Engineer: How does the starting design sit on its target, the ribosomal processing cysteine protease Prp from Anaerofustis?

Target sequence: MIDISIDIKSDFIETIKLSGHAESNEKGKDLICCSISTLTISLINALTEIAKANIKADISEGFTLIEVNEKDKDKRLKSDILTKSFMLSVKGIEEENPEFIKLNITEE

Starting minibinder, 77 residues: SIRMSKIAAKAQMKYYRKIFEEGGEEKLKPFSKSELKLLFGNIISNYEDLAKDPDEVDDEIEETYEKFVKAAEKYLN

Structure prediction before any mutation:
């Protein structure tokens, strides 16, 4: 199972954490892990290359952390658009595959 | 269903299309036109990679794609 935690403060996504094993003993789990990895890498690239936002991205086996540390108002708004697209995409995947993905959203 | 790229691609296109419908360009104002071209080009590319397998394409995602491209076209040129 992949656990995905998204922390929202004042309507802005601040933190995205992914934990769990990307390797699969089942065919369906491999497709899901590939989809999540692709969405995650695409998000990191869009944050750094399109929004040009100050982020922390730690990627290791079974763990990914993305923190949006941006103080510039316009870059922060760009980052929020990108991170919310990721959240919606993952939510759609979870709805079709609850046995493989658990999404936890924490709001302040 | 396990075909998660279809669901992910559809969700991304619906997300940005909803922005176009609810005020469009004003909500995307932090992005420049060239930034939006890159962003929407990447979304289109994700769908086009998916659509290389005709079994991944149904009427719903194809309609979603067509509506997204039409709404985004002023940023793609």

Analyst: The binder's first helix lies against target L39 and the helical stretch from I81 to I93. Its third helix and the preceding loop meet target I50, K78, I81 and L82. All structures and effects on binding here are computed, reflecting a prediction of the interface rather than a measurement.

Engineer: Call the best design so far the template. What do Y15W in the first helix and N42M in the third do together?

Analyst: Binder Y15 hydrogen-bonds to the backbone of target I81 and rests on K84, S85 and L88, while N42 grazes target I50. Computed binding goes down. W15 contacts target L88 and S89, bonding to L88's backbone instead, and M42 leans on target I50. Neither substitution can be blamed separately.

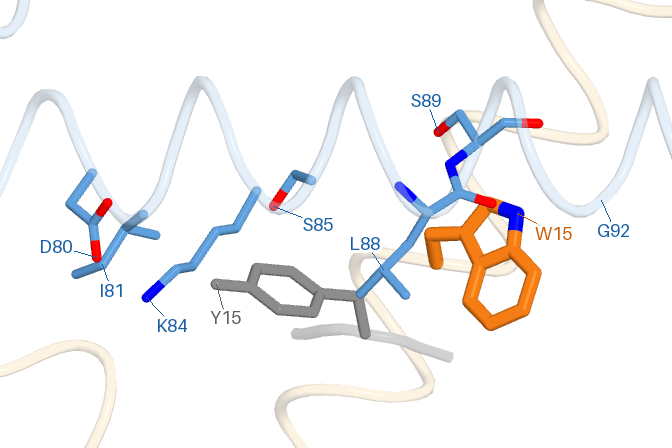
Y15W near target D80, I81, K84, S85, L88, S89 and G92, with the old side chain gray, the new one orange and target residues blue. Only one of the repeated predictions is pictured each time, with dashes for its possible hydrogen bonds; the discussion ignores those that don't recur across predictions.

Engineer: What about F31E, in the loop before the third helix?

Analyst: F31 nestles among target I50, K78, I81 and L82. This design is a far poorer predicted binder, with no reliable placement on the target. Burying a charge in that largely hydrophobic patch is probably costly.

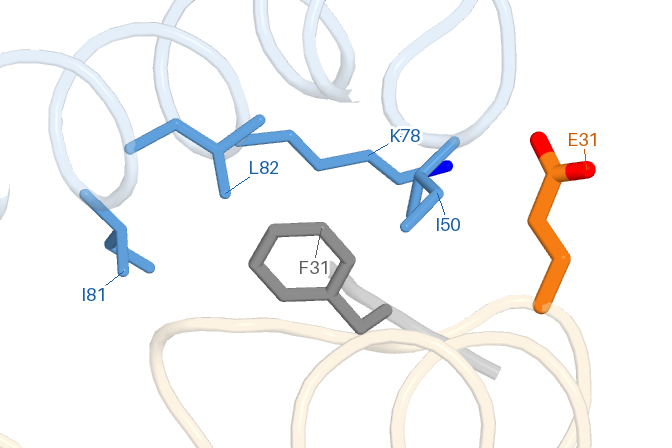
F31E laid onto the template's pose, with target I50, K78, I81 and L82.

Engineer: And M4L, in the opening loop?

Analyst: M4 only brushes target S35. Computed binding is about the same, so the template stays. L4 lies against target T38 and L39, but exchanging these hydrophobic side chains brings no evident benefit.

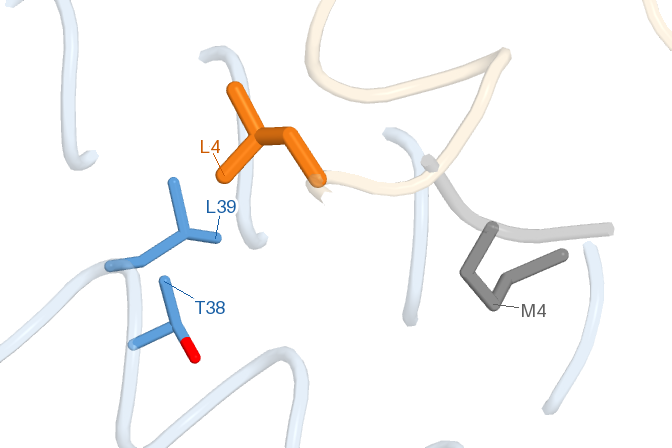
M4L by target T38 and L39, with the old binder laid onto the new pose.

Engineer: How does F31I fare?

Analyst: It replaces the ring touching target I50, K78, I81 and L82, and the design is predicted to bind more weakly. I31 reaches only K78 and I81, and binder Y15 loses its hydrogen bond. Isoleucine is hydrophobic but seems too small to span the patch.

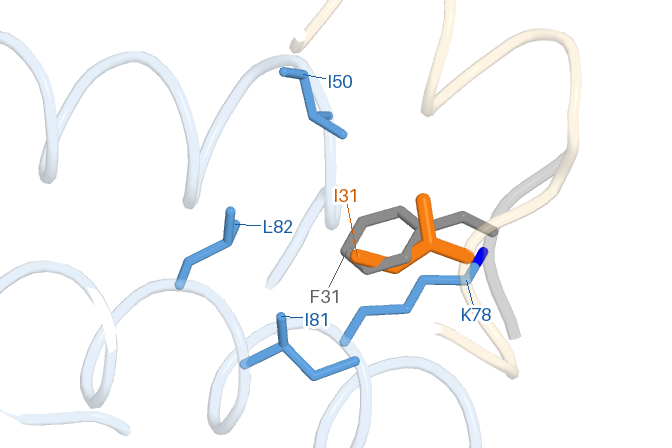
F31I with target I50, K78, I81 and L82.

Engineer: What does P30Y do in the second helix?

Analyst: P30 rests on target L77. Computed binding holds roughly level, and the template keeps proline. Tyrosine retains L77 and adds target D74, apparently a contact of little value.

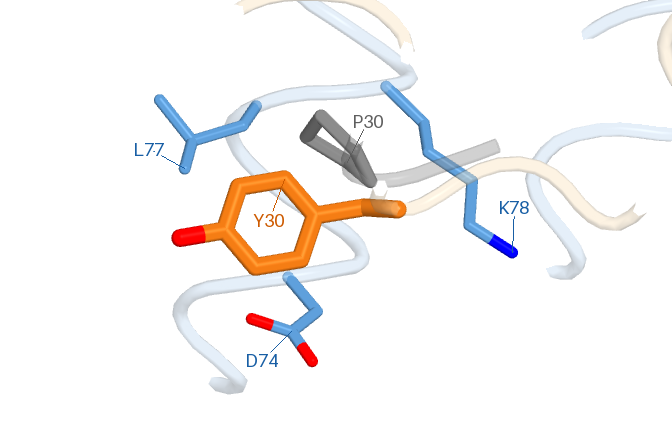
P30Y beside target D74, L77 and K78.

Engineer: And F31Q together with E35Q?

Analyst: F31 occupies the patch around target I81 and L82, while E35, in the third helix, touches target I50 and forms a salt bridge with K78. Computed binding drops sharply, and the pose is uncertain. The pair removes both a ring and a charge, so their shares are unclear.

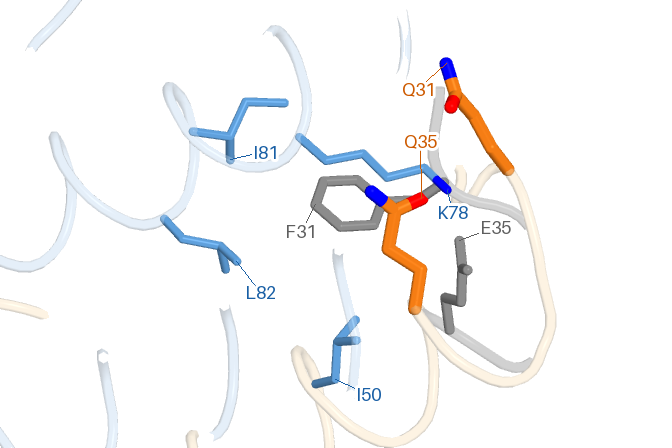
F31Q and E35Q laid onto the template's pose, with target I50, K78, I81 and L82.

Engineer: What happens with E35A alone?

Analyst: It replaces the glutamate that meets target I50 and K78, giving a poorer predicted binder. Alanine hardly reaches I50, though binder I19 now contacts target I81. Losing the salt bridge and some packing likely explains the decline.

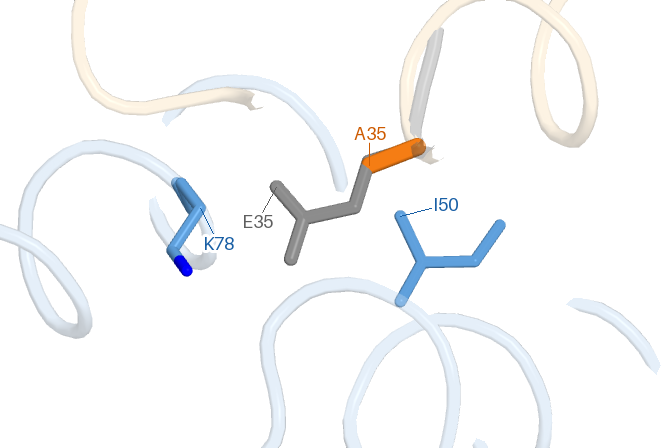
E35A with target I50 and K78.

Engineer: And F31D?

Analyst: Aspartate replaces the ring between target I50, K78, I81 and L82. The design is predicted to bind far more weakly. No dependable pose emerges, plausibly because a short, charged side chain gives up water without covering the hydrophobic surface.

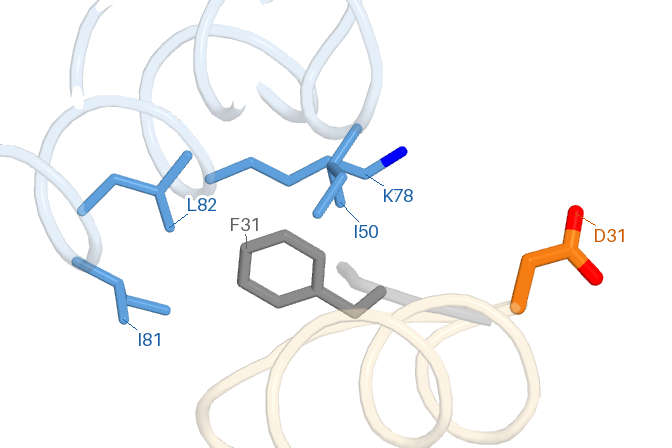
F31D laid onto the template's pose, with target I50, K78, I81 and L82.

Engineer: What about L38E, in the third helix?

Analyst: L38 leans on target I50. Computed binding goes up, and this becomes the template. E38 keeps that contact, while binder M4 gains target L39 and binder K27 gains target I81. Those additions may help, but the local contacts don't explain the gain: E38 sits near target E49, a like charge.

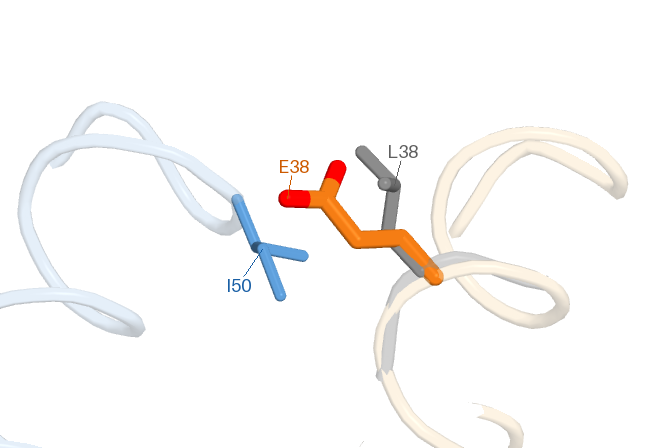
L38E beside target I50.

Engineer: How about I2N, in the opening loop?

Analyst: I2 touches target C34. Predicted binding is essentially unchanged, and isoleucine stays. N2 finds no lasting partner, suggesting that the C34 contact contributes little in this pose.

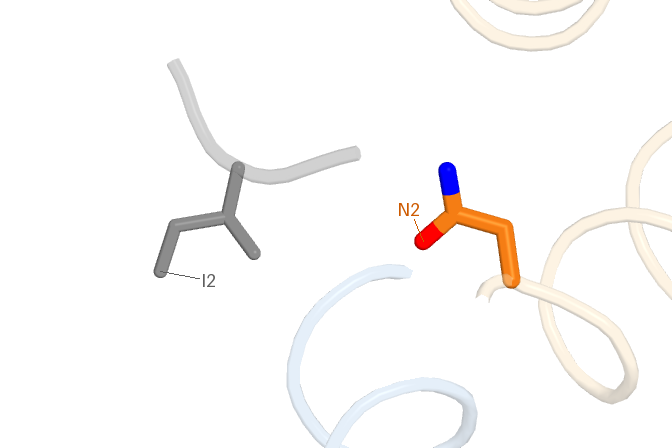
I2N with the old binder laid onto the new pose, and no target residue close enough to draw.

Engineer: What does Y15K do?

Analyst: In this template, Y15 lies across target I81, K84, S85 and L88. The design is a poorer predicted binder. K15 touches target L88 and S89, and although contacts form elsewhere, binder Y16 and K27 leave target I81 and M4 leaves target L39. A flexible, charged chain probably covers this helix less well than tyrosine.

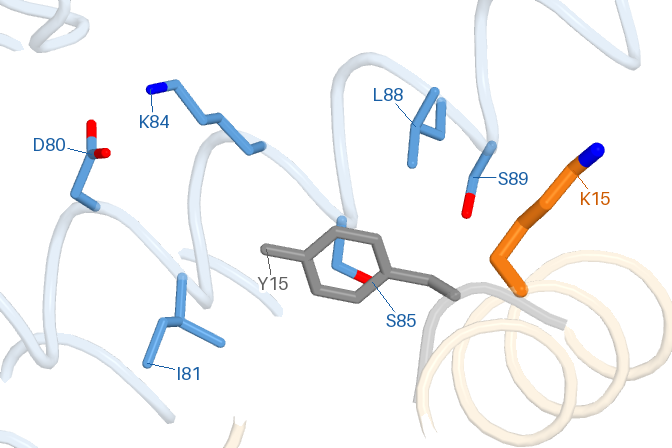
Y15K with target D80, I81, K84, S85, L88 and S89.

Engineer: And A11Y, in the first helix?

Analyst: A11 sits against target S89. Computed binding falls. Yet Y11 contacts target S89, G92 and I93, with hydrogen bonds to E96 and the G92 backbone. Binder M4, Y16 and K27 lose contacts, so accommodating the ring may cost more elsewhere than it gains locally.

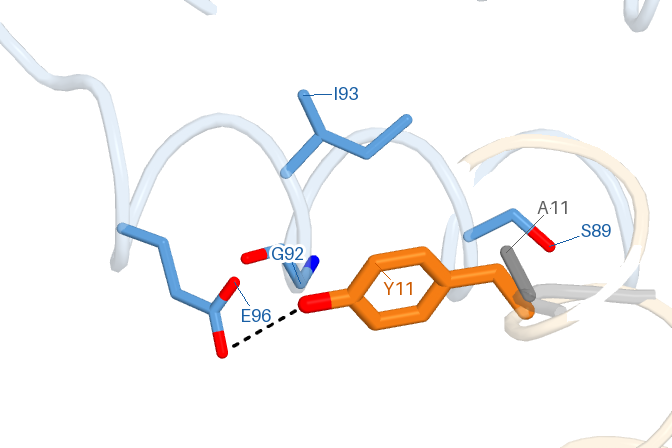
A11Y by target S89, G92, I93 and E96, with the old binder laid onto the new pose.

Engineer: What about F31S?

Analyst: The ring against target I50, K78, I81 and L82 gives way to serine, and computed binding goes down steeply. The binder cannot be placed with confidence. A small polar group presumably leaves the patch unfilled.

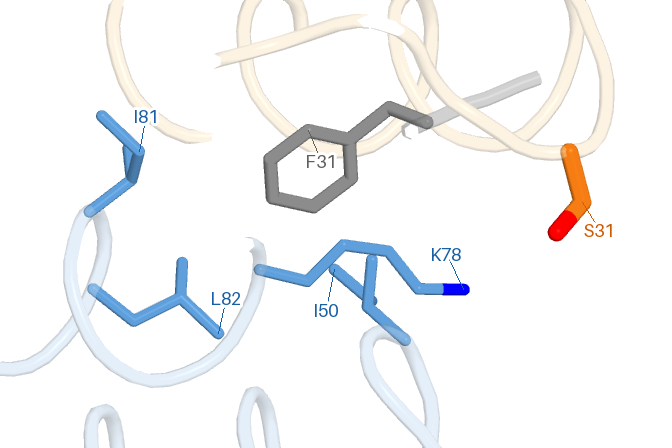
F31S laid onto the template's pose, with target I50, K78, I81 and L82.

Engineer: How does E35Y fare?

Analyst: E35 pairs with target K78 and rests on I50. This is a much poorer predicted binder, without a trustworthy pose. Tyrosine removes the charge, as alanine does, and its bulk may account for the heavier penalty.

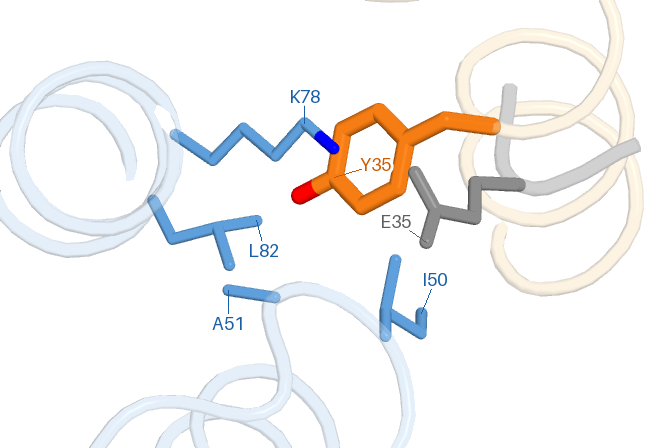
E35Y with target I50, A51, K78 and L82.

Engineer: And Q12N, in the first helix?

Analyst: Q12 only skims target L39, S85 and S89. The design is predicted to bind more weakly. N12 hydrogen-bonds to target S85, while binder M4 loses target L39. The shorter amide may make its bond at the expense of packing nearby.

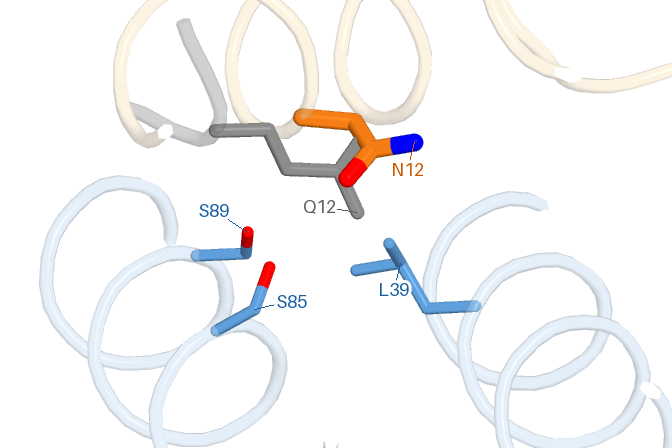
Q12N with target L39, S85 and S89.

Engineer: What does E38M do?

Analyst: E38 touches target I50, close to E49. Computed binding goes down. M38 still meets I50, but binder M4 loses target L39, and Y16 and K27 lose target I81. Glutamate thus outperforms both leucine and methionine, perhaps through how the whole binder settles.

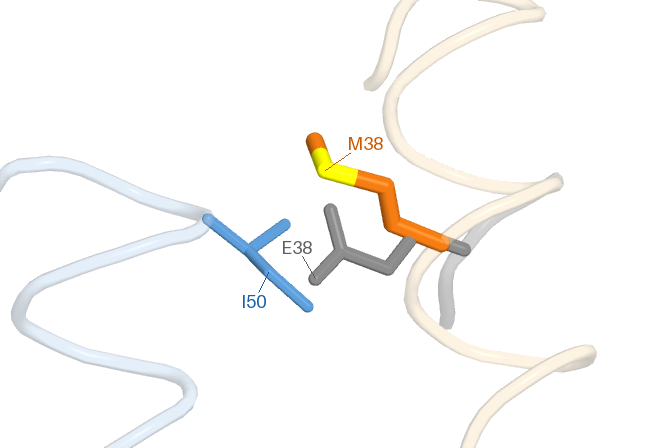
E38M beside target I50.

Engineer: What about I19F, in the first helix?

Analyst: I19 just grazes target I81. The design is predicted to bind more tightly and becomes the template. The pose shifts, with F19 spread over target I81, K84, S85 and L88. Binder I2 gains target I41 and S42, and I7 gains target L31, while binder Y15 and Y16 give up some contacts. The new seating may matter as much as the ring.

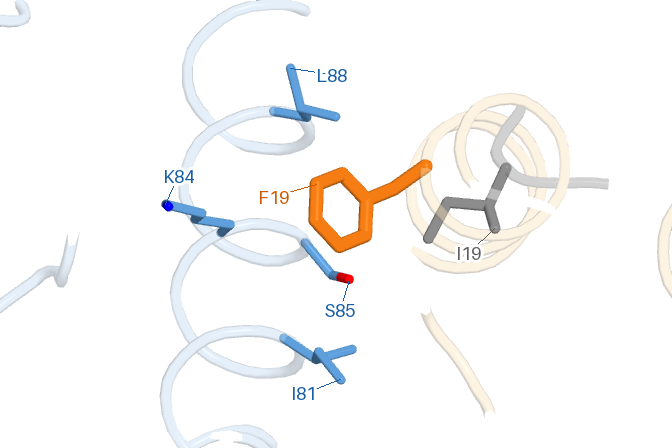
I19F by target I81, K84, S85 and L88, with the old binder laid onto the new pose.

Engineer: And F19I together with P30K?

Analyst: F19 covers target I81, K84, S85 and L88, and P30 touches target L77 and I81. This is a better predicted binder, and both substitutions enter the template. I19 keeps all those partners except I81, K30 keeps both of proline's, and binder K27 gains target I81. The ring therefore seems unnecessary for this seating. Only P30K separates this design from the earlier L38E template, which suggests lysine helps, though its own contacts don't show why.

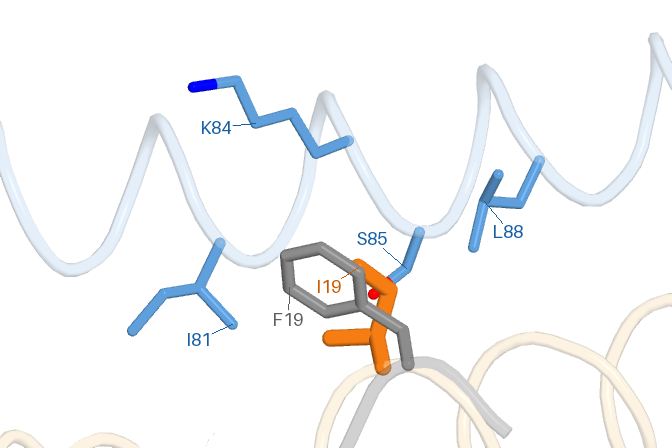
F19I with target I81, K84, S85 and L88.

Engineer: How does A11N fare?

Analyst: A11 now fits against target S89 and I93. Computed binding falls a long way. N11 hydrogen-bonds to the backbone of target L88 and the pose shifts. Binder S5 and I7 gain contacts, but I2 loses target I41 and S42, and M4 loses target T38. As with tyrosine, a larger side chain here seems to disturb packing elsewhere.

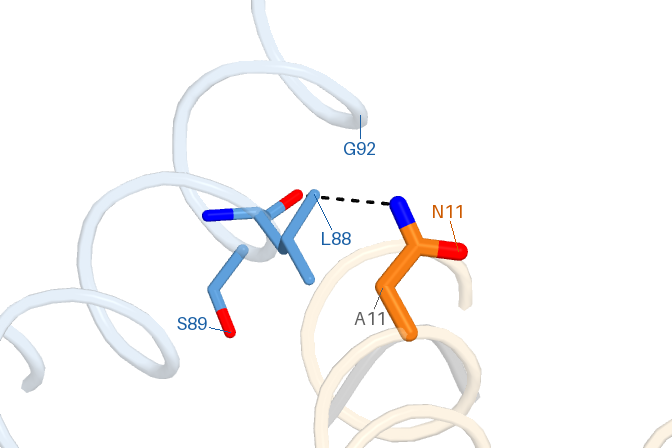
A11N by target L88, S89 and G92, with the old binder laid onto the new pose.

Engineer: Which design is best overall?

Analyst: The one carrying P30K and L38E, with isoleucine restored at 19. It is a far better predicted binder than the start, and its interface is modelled with confidence.

Final sequence: SIRMSKIAAKAQMKYYRKIFEEGGEEKLKKFSKSELKELFGNIISNYEDLAKDPDEVDDEIEETYEKFVKAAEKYLN

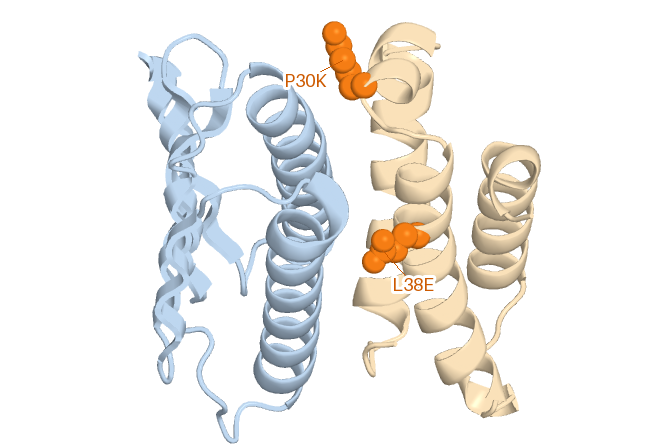
The final complex, with the target pale blue, the binder pale orange and the side chains changed by P30K and L38E as orange spheres.

Engineer: What does this target want from a binder?

Analyst: The predictions favor phenylalanine at binder position 31, spanning target I50, K78, I81 and L82, and glutamate at 35 to pair with target K78. Along the first helix, they favor a small alanine at 11 against target S89 and I93, glutamine over asparagine at 12, and tyrosine at 15 with a hydrophobic residue at 19, both against target L88. They also prefer lysine at 30 and glutamate at 38, for less clear reasons. Positions 2 and 4 tolerate the substitutions tried, at least before the pose shifts.

They disfavor polar or charged residues at 31 and tyrosine at 35 especially strongly, and also count against shrinking either side chain or enlarging the one at 11. An added hydrogen bond is not enough to raise predicted binding when packing elsewhere is lost.